# Mutations of a minibinder against an alphaproteobacterial copper-binding protein

A tryptophan, the only one in the target sequence, marked the site studied on this copper-binding protein from Alphaproteobacteria. It lay in a loop, next to a proline and just ahead of a methionine-rich strand. Every structure and binding outcome described here was predicted by computation, and none was measured.

Target sequence: MKKTLLAFAVLAGLTTTTASAQAGASMQGMPMKGAVKVGRGSGIVIAIDPKAAKVTIKHGPIAALSWPAMTMAFTAIPPALLKTVKVGQRVDFAMRMRGSVAEVTAIRAR

Starting minibinder, 75 residues: SLEDFNQRMEFPFDNGEVLIGDVRTKGGITVFDEIFKGEILSRTIYRNLTEDEYDEAFMRFIRRMAKELERRKNQ

Predicted starting complex, target first:
């Protein structure tokens, strides 16, 4: 009995790069396993999702993390921070990365 | 290892067009997509990232997105 697998690989014109995470020389100074990365930023509140405890900010660079200007969602920790701001406000904020999660830990209207 | 998630980022040009970064993890596979005008221009795939490894991969991705944004502004 033959198993028929129809795999359509439409990769023509698409660049696909498969990479393993590298534990190389760039990580040699890493006694900081599990270190929390923190930064400060400024931007405009684009959206608030109180149920998910998220705020979307169009922000300028976050120099401490070498992040460029971009728009992305942050999880508010604690969620009550979202009660102090509204869509359209310019804000200053403190953030941290915990794994893949970007968290806002302080936020105030400017 | 990373839990399942997704994150979308927008990098706007002055003309109102946006360069989109899309990151997602499902079942231990993390995919970074660079998207412009609805087309995937680049896709990078990682397997079984730890949280620290993800942070480095994320930084590499957003630095590349910043370079691409600047490059396209000069064209």
């Amino acid at each position: 009995m033959k198993k028929t697998l129809l795999a359509f690989a439409v990769l023509a014109g698409l660049t696909t790069t498969t990479a393993s995470a590298q534990a190389g020389a760039s990580m040699q100074g890493m006694p900081m396993k599990g270190a929390v990365k923190v930064g400060r930023g400024s931007g405009i509140v684009i959206a608030i999702d109180p149920k998910a405890a998220k705020v979307t900010i169009k922000h300028g660079p976050i120099a401490a993390l070498s992040w460029p200007a971009m728009t992305m969602a942050f999880t508010a920790i604690p969620p009550a921070l979202l009660k102090t701001v509204k869509v359209g406000q310019r804000v200053d904020f403190a953030m941290r990365m915990r794994g893949s999660v970007a968290e806002v830990t302080a936020i105030r209207a400017r | 290892s990373l839990e399942d998630f997704n994150q979308r980022m927008e990098f706007p040009f002055d003309n109102g067009e946006v360069l989109i970064g899309d990151v997602r993890t499902k079942g231990g596979i993390t995919v970074f997509d660079e998207i412009f005008k609805g087309e995937i221009l680049s896709r990078t795939i990682y397997r079984n990232l730890t949280e620290d490894e993800y942070d480095e991969a994320f930084m590499r991705f957003i630095r590349r997105m910043a370079k691409e944004l600047e490059r396209r502004k000069n064209q």

The starting binder met the target with its first strand and its helix. On the strand, Q7, M9 and F11 covered target M72, M70 and P68, while E10 hydrogen-bonded to target T71 through the main chain. On the helix, F58, M59 and I62 gathered around the target's tryptophan, W67, and E51, Y54 and D55 faced target G99, S100 and K37, respectively. Each trial introduced a mutation into the best design so far, called the template, and was judged against it.

## The first strand and its surroundings

In trial 1, Q7->N was predicted to bind worse. The asparagine still lay against target M72, as the glutamine had, but the binder shifted position. Asparagine carries the same amide on a side chain shorter by one methylene, so reach may have mattered on this part of the strand. The starting design remained the template.

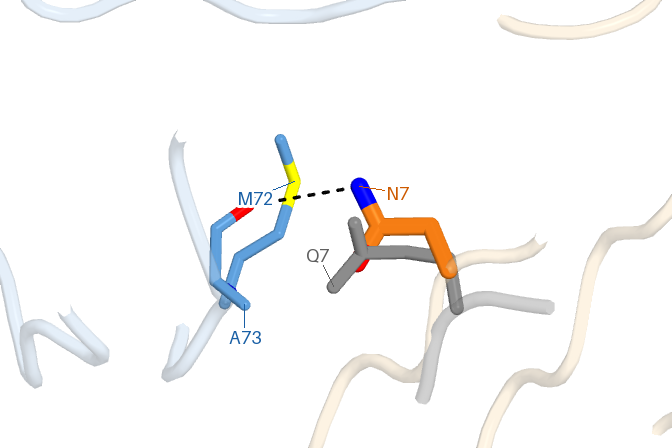
Q7->N beside target M72 and A73, with the old side chain in gray, the new one in orange and target residues in blue. These views use one predicted model apiece and draw its polar contacts as dashes; a bond that most other predictions lack is treated as absent in the text.

Trial 2, R60->E, left predicted binding about the same. Neither side chain at this helix position kept a contact with the target, which probably explains why reversing the charge was tolerated. The binder moved and its Q7 gained a hydrogen bond to the backbone of target A73, with no net benefit. The mutation was not kept.

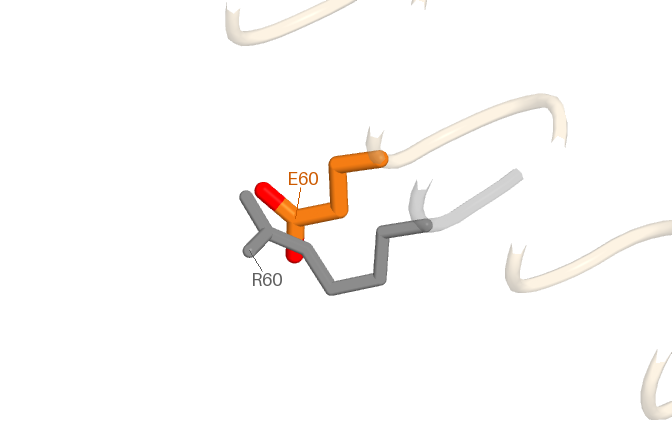
R60->E, with no target residue near enough to be shown.

The calculation was indifferent to I45->H in trial 3. On the binder's fourth strand, neither the hydrophobic isoleucine nor the more polar histidine engaged the target consistently. The pose changed, but the template was retained.

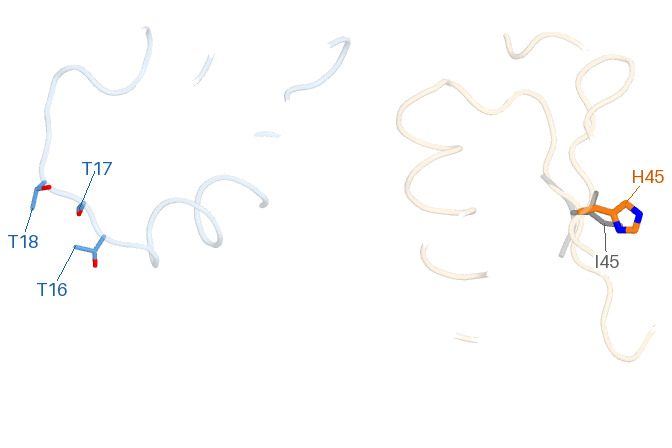
I45->H, shown with target T16, T17 and T18.

In trial 4, F11->Y produced a far poorer predicted binder. The first-strand phenylalanine had rested on target P68 and M70, whereas the tyrosine variant could not be placed reliably on the target. The added hydroxyl may have lacked room or a hydrogen-bonding partner on this nonpolar patch, although no dependable structure was available to support either explanation.

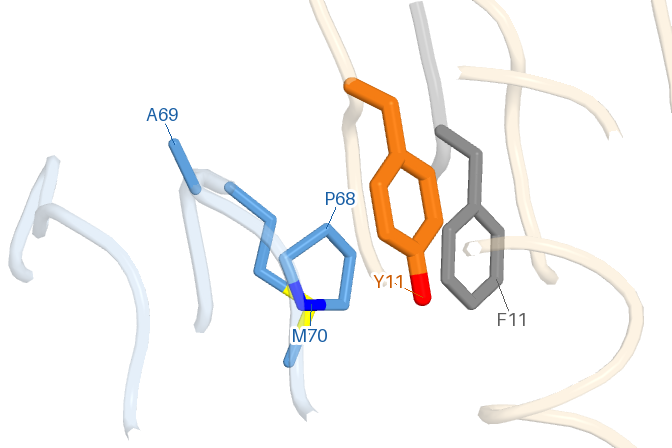
F11->Y next to target P68, A69 and M70.

Q7->E, in trial 5, was disfavored by the calculation. In a shifted pose, the glutamine's packing against target M72 gave way to a salt bridge with target K54 and a hydrogen bond to the backbone of target A73. These polar contacts may not have repaid the lost packing and the cost of stripping water from a carboxylate. Together with trial 1, this suggested that both the length and the neutrality of glutamine suited the position.

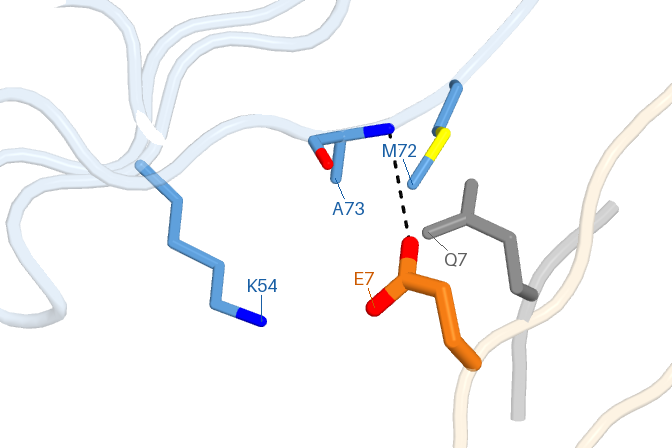
Q7->E among target K54, M72 and A73.

Trial 6 tested R43->H, which was expected to bind about as well as the template. The arginine, on the fourth strand, had only grazed target T17, and the histidine made no lasting contact. The pose shifted and binder Q7 again found the backbone of target A73, as in trial 2, without any evident advantage.

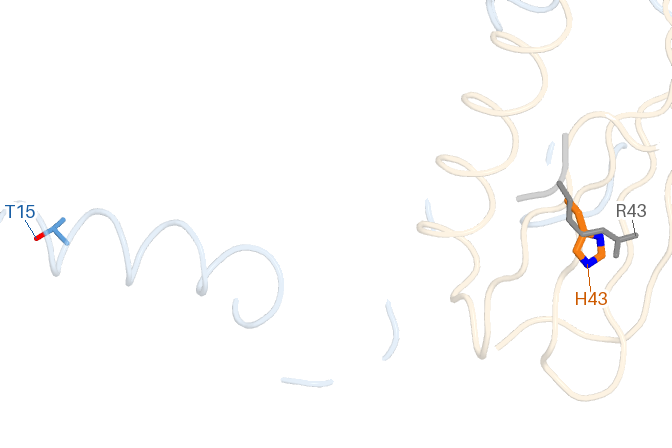
R43->H, shown with target T15.

In trial 7, E10->R made no appreciable difference to predicted binding. Arginine preserved the main-chain hydrogen bond to target T71, an interaction that need not depend on side-chain charge. As the binder moved, its Q7 gained the hydrogen bond to target A73 and its D55 ceased to pack against target K37. The template kept E10.

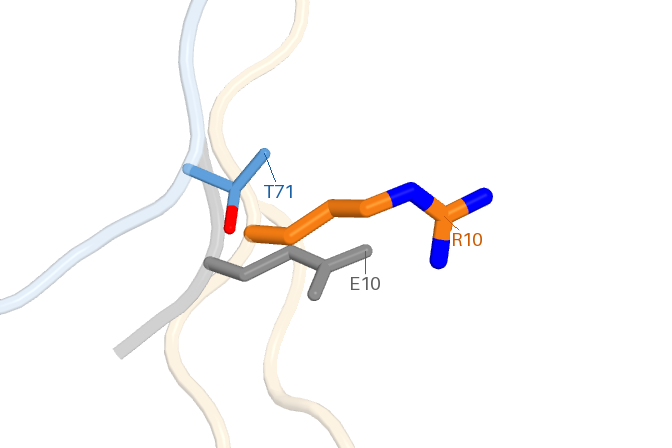
E10->R opposite target T71.

R8->A was expected to be a weaker binder in trial 8. Both arginine and alanine at this first-strand position only brushed target T71 and M72, so the local contacts did not explain the result. The pose changed, however, and packing was lost between binder D55 and target K37 and between binder M59 and target W67. The effect may therefore have been indirect, through the seating of the helix.

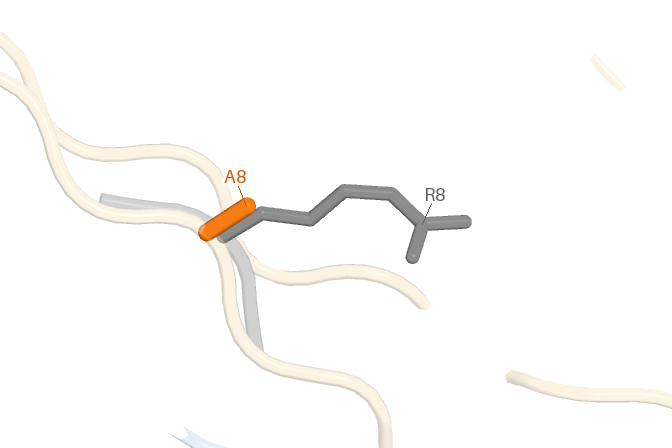
R8->A, with no target residue within drawing distance.

Trial 9, Y46->F, was neither favored nor disfavored by the calculation. The fourth-strand tyrosine had no persistent target contact, and the phenylalanine made only a glancing one with target A7 in a shifted pose. The hydroxyl appeared to matter little for the interface, and the mutation was set aside.

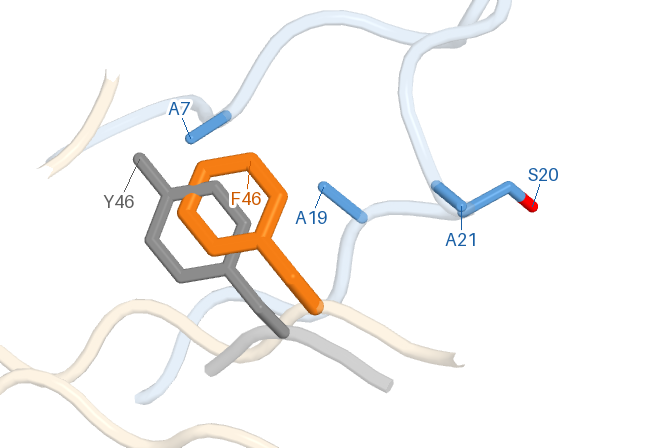
Y46->F, shown with target A7, A19, S20 and A21.

In trial 10, R8->K was predicted to bind much like the template. Lysine kept the marginal contact with target T71 and M72, and the binder stayed in place. Since alanine had fared worse, a long or positively charged side chain may have helped here, though the trials did not separate these properties. The starting design was still the template.

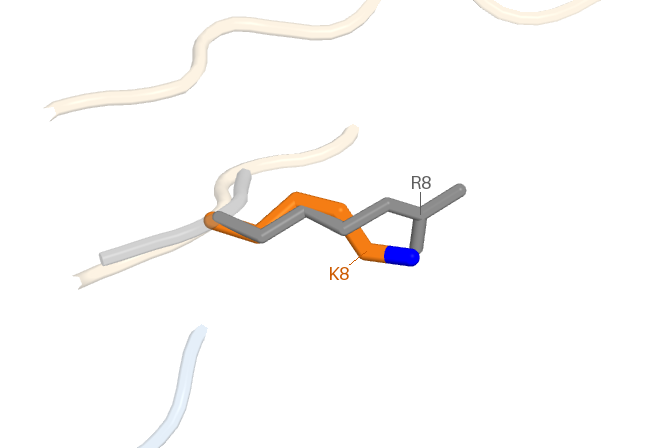
R8->K, with no target residue close enough to appear.

## The hydrophobic patch around target P68 and M70

Trial 11, F11->E, was strongly disfavored by the calculation. The ring that had covered target P68 and M70 was replaced by a carboxylate, and no reliable binding mode emerged. A charged group is a poor partner for proline and methionine side chains. With tyrosine also heavily penalized, the position seemed to need a wholly nonpolar group, and aromatic character alone was not enough.

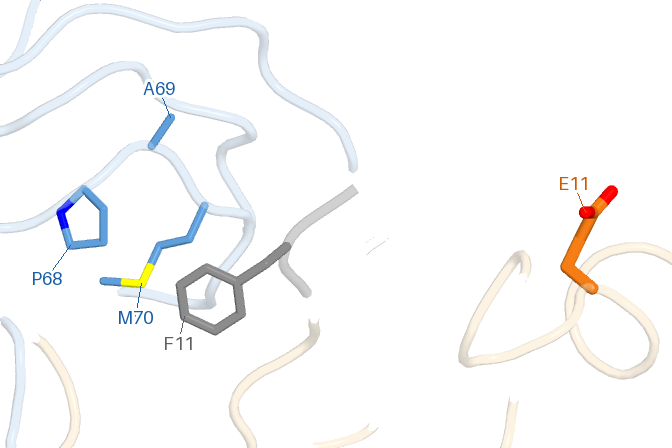
F11->E near target P68, A69 and M70, with the variant superimposed on the earlier design's pose.

In trial 12, I62->Y was predicted to bind far worse. From the helix, the isoleucine had nestled against target W67, P68 and M70, but the tyrosine variant had no well-defined position on the target. A larger, rigid ring with a polar tip probably fitted badly in the space occupied by the compact aliphatic side chain. The template retained both F11 and I62.

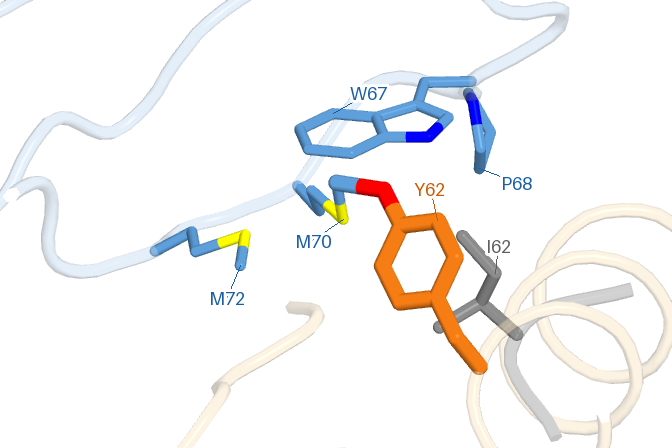
I62->Y among target W67, P68, M70 and M72.

## The helix opposite target K37, G99 and S100

In trial 13, D55->T gave a better predicted binder. The aspartate had lain against target K37 and formed a salt bridge with it, whereas the threonine hydrogen-bonded to the backbone of target G99. In the accompanying shift, binder Q7 gained its hydrogen bond to target A73 and binder F5 lost contact with target S100.

Threonine's hydroxyl can donate or accept a hydrogen bond, which suits the exposed main chain of a glycine-containing loop. That bond may have seated the helix better than a salt bridge to a flexible lysine did. The Q7 bond was a less likely cause, having also appeared in variants that gained nothing. The T55 design became the template.

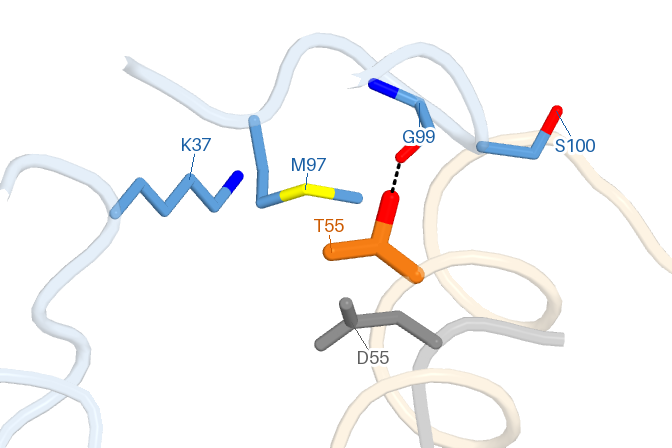
D55->T with target K37, M97, G99 and S100.

Y54->A, added in trial 14, was predicted to bind better than the T55 template. The tyrosine had leaned on target S100, and the alanine instead sat against target G99. The binder repositioned, restoring the contact of its F5 with target S100 and bringing its Q7 against target A73 and its E51 against target R98. Removing the ring plausibly let the helix settle against the loop, and alanine's preference for helices may also have helped. The mutation was carried forward with T55.

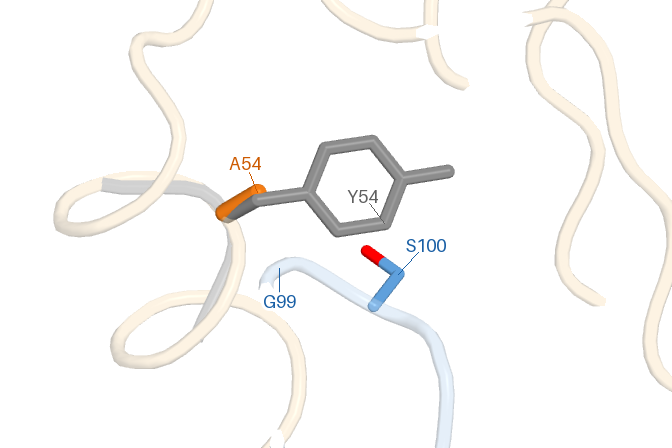
Y54->A beside target G99 and S100, with the old binder superimposed on the new pose.

In trial 15, A54->F gave a poorer predicted binder. Phenylalanine exchanged the alanine's contact with target G99 for one with S100, as seen for tyrosine, and binder E51 slid from target R98 back to G99. Binder D52 also lost a salt bridge to target K37, and binder F58 lost contact with target S100. This implicated the bulk of the ring, more than the tyrosine hydroxyl, as the likely obstacle at this position.

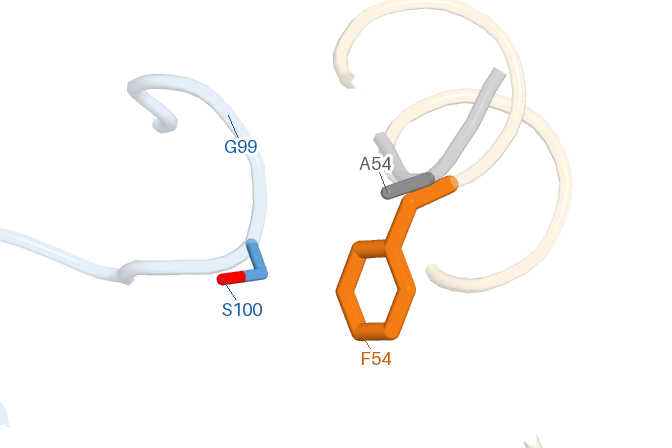
A54->F beside target G99 and S100.

Trial 16, A54->Q, was expected to bind about as strongly as the template. Glutamine kept the contact with target G99 and also reached S100, while the shifted binder lost packing between its Q7 and target A73 and between its T55 and target M97. Neither a longer side chain nor contact with target S100 was thus harmful in itself. A flexible chain could presumably adapt to the loop where a rigid ring could not. The template kept A54.

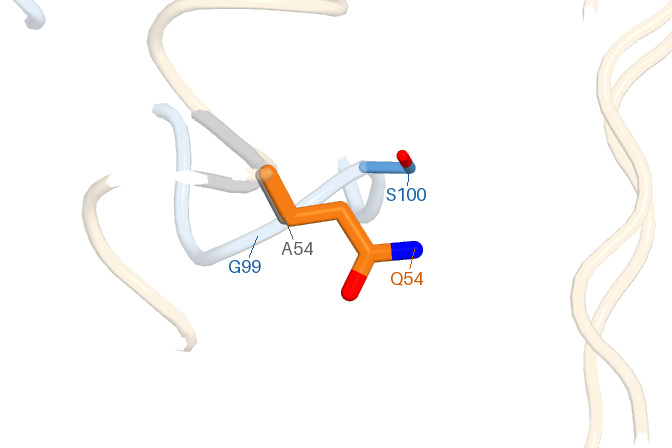
A54->Q beside target G99 and S100, with the old binder superimposed on the new pose.

## The fourth strand at the periphery

In trial 17, S42->E left predicted binding essentially unchanged. Neither serine nor glutamate held a contact with the target, although the pose moved and binder T55 no longer rested on target M97. Like the other fourth-strand mutations, it was tolerated but not adopted.

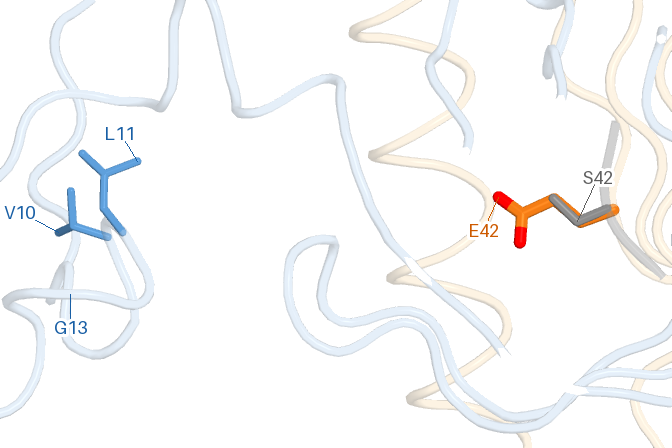
S42->E, shown with target V10, L11 and G13.

## The interface as a whole

The best design overall was that of trial 14, Y54->A/D55->T, which was predicted to bind far better than the starting design.

Final sequence: SLEDFNQRMEFPFDNGEVLIGDVRTKGGITVFDEIFKGEILSRTIYRNLTEDEATEAFMRFIRRMAKELERRKNQ

Its modelled interface was well defined. The binder's first strand still ran along target M70 to A73. On the helix, A54 and T55 met target G99, T55 also lay against target K37 and M97, and D52 supplied a salt bridge to K37. Binder F58 reached beyond target W67 to M72, M97 and S100, and binder M59 touched target L65 as well as W67.

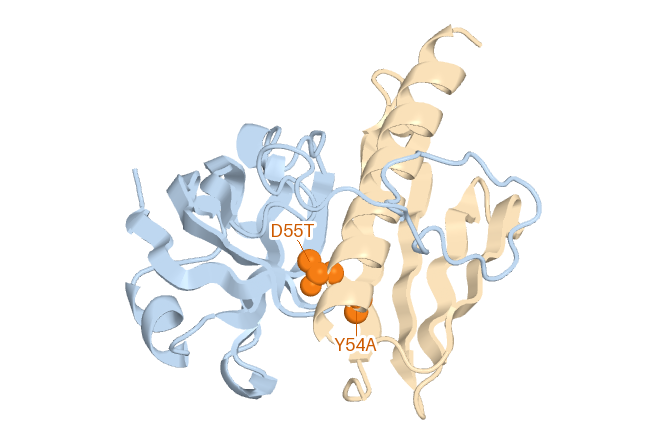
The final complex, with the target in pale blue, the binder in pale orange and the side chains changed by Y54->A/D55->T as orange spheres.

For this target, the predictions favored nonpolar cover over W67, P68, M70 and M72, provided by binder M9, F11, F58, M59 and I62. Only F11 and I62 were varied among these, and tyrosine at either position or glutamate at 11 was heavily penalized. Along the binder's first strand, the predictions favored glutamine at 7 over asparagine or glutamate, and arginine or lysine at 8 over alanine. Position 10 paired with target T71 through its backbone and accepted either charge.

Opposite the target's G99 and S100 loop, the predictions favored threonine over aspartate at binder position 55, and a small or flexible residue at 54, where aromatic rings were best avoided. The mutations tried at binder positions 42, 43, 45, 46 and 60, which had little or no contact with the target, offered no predicted gain.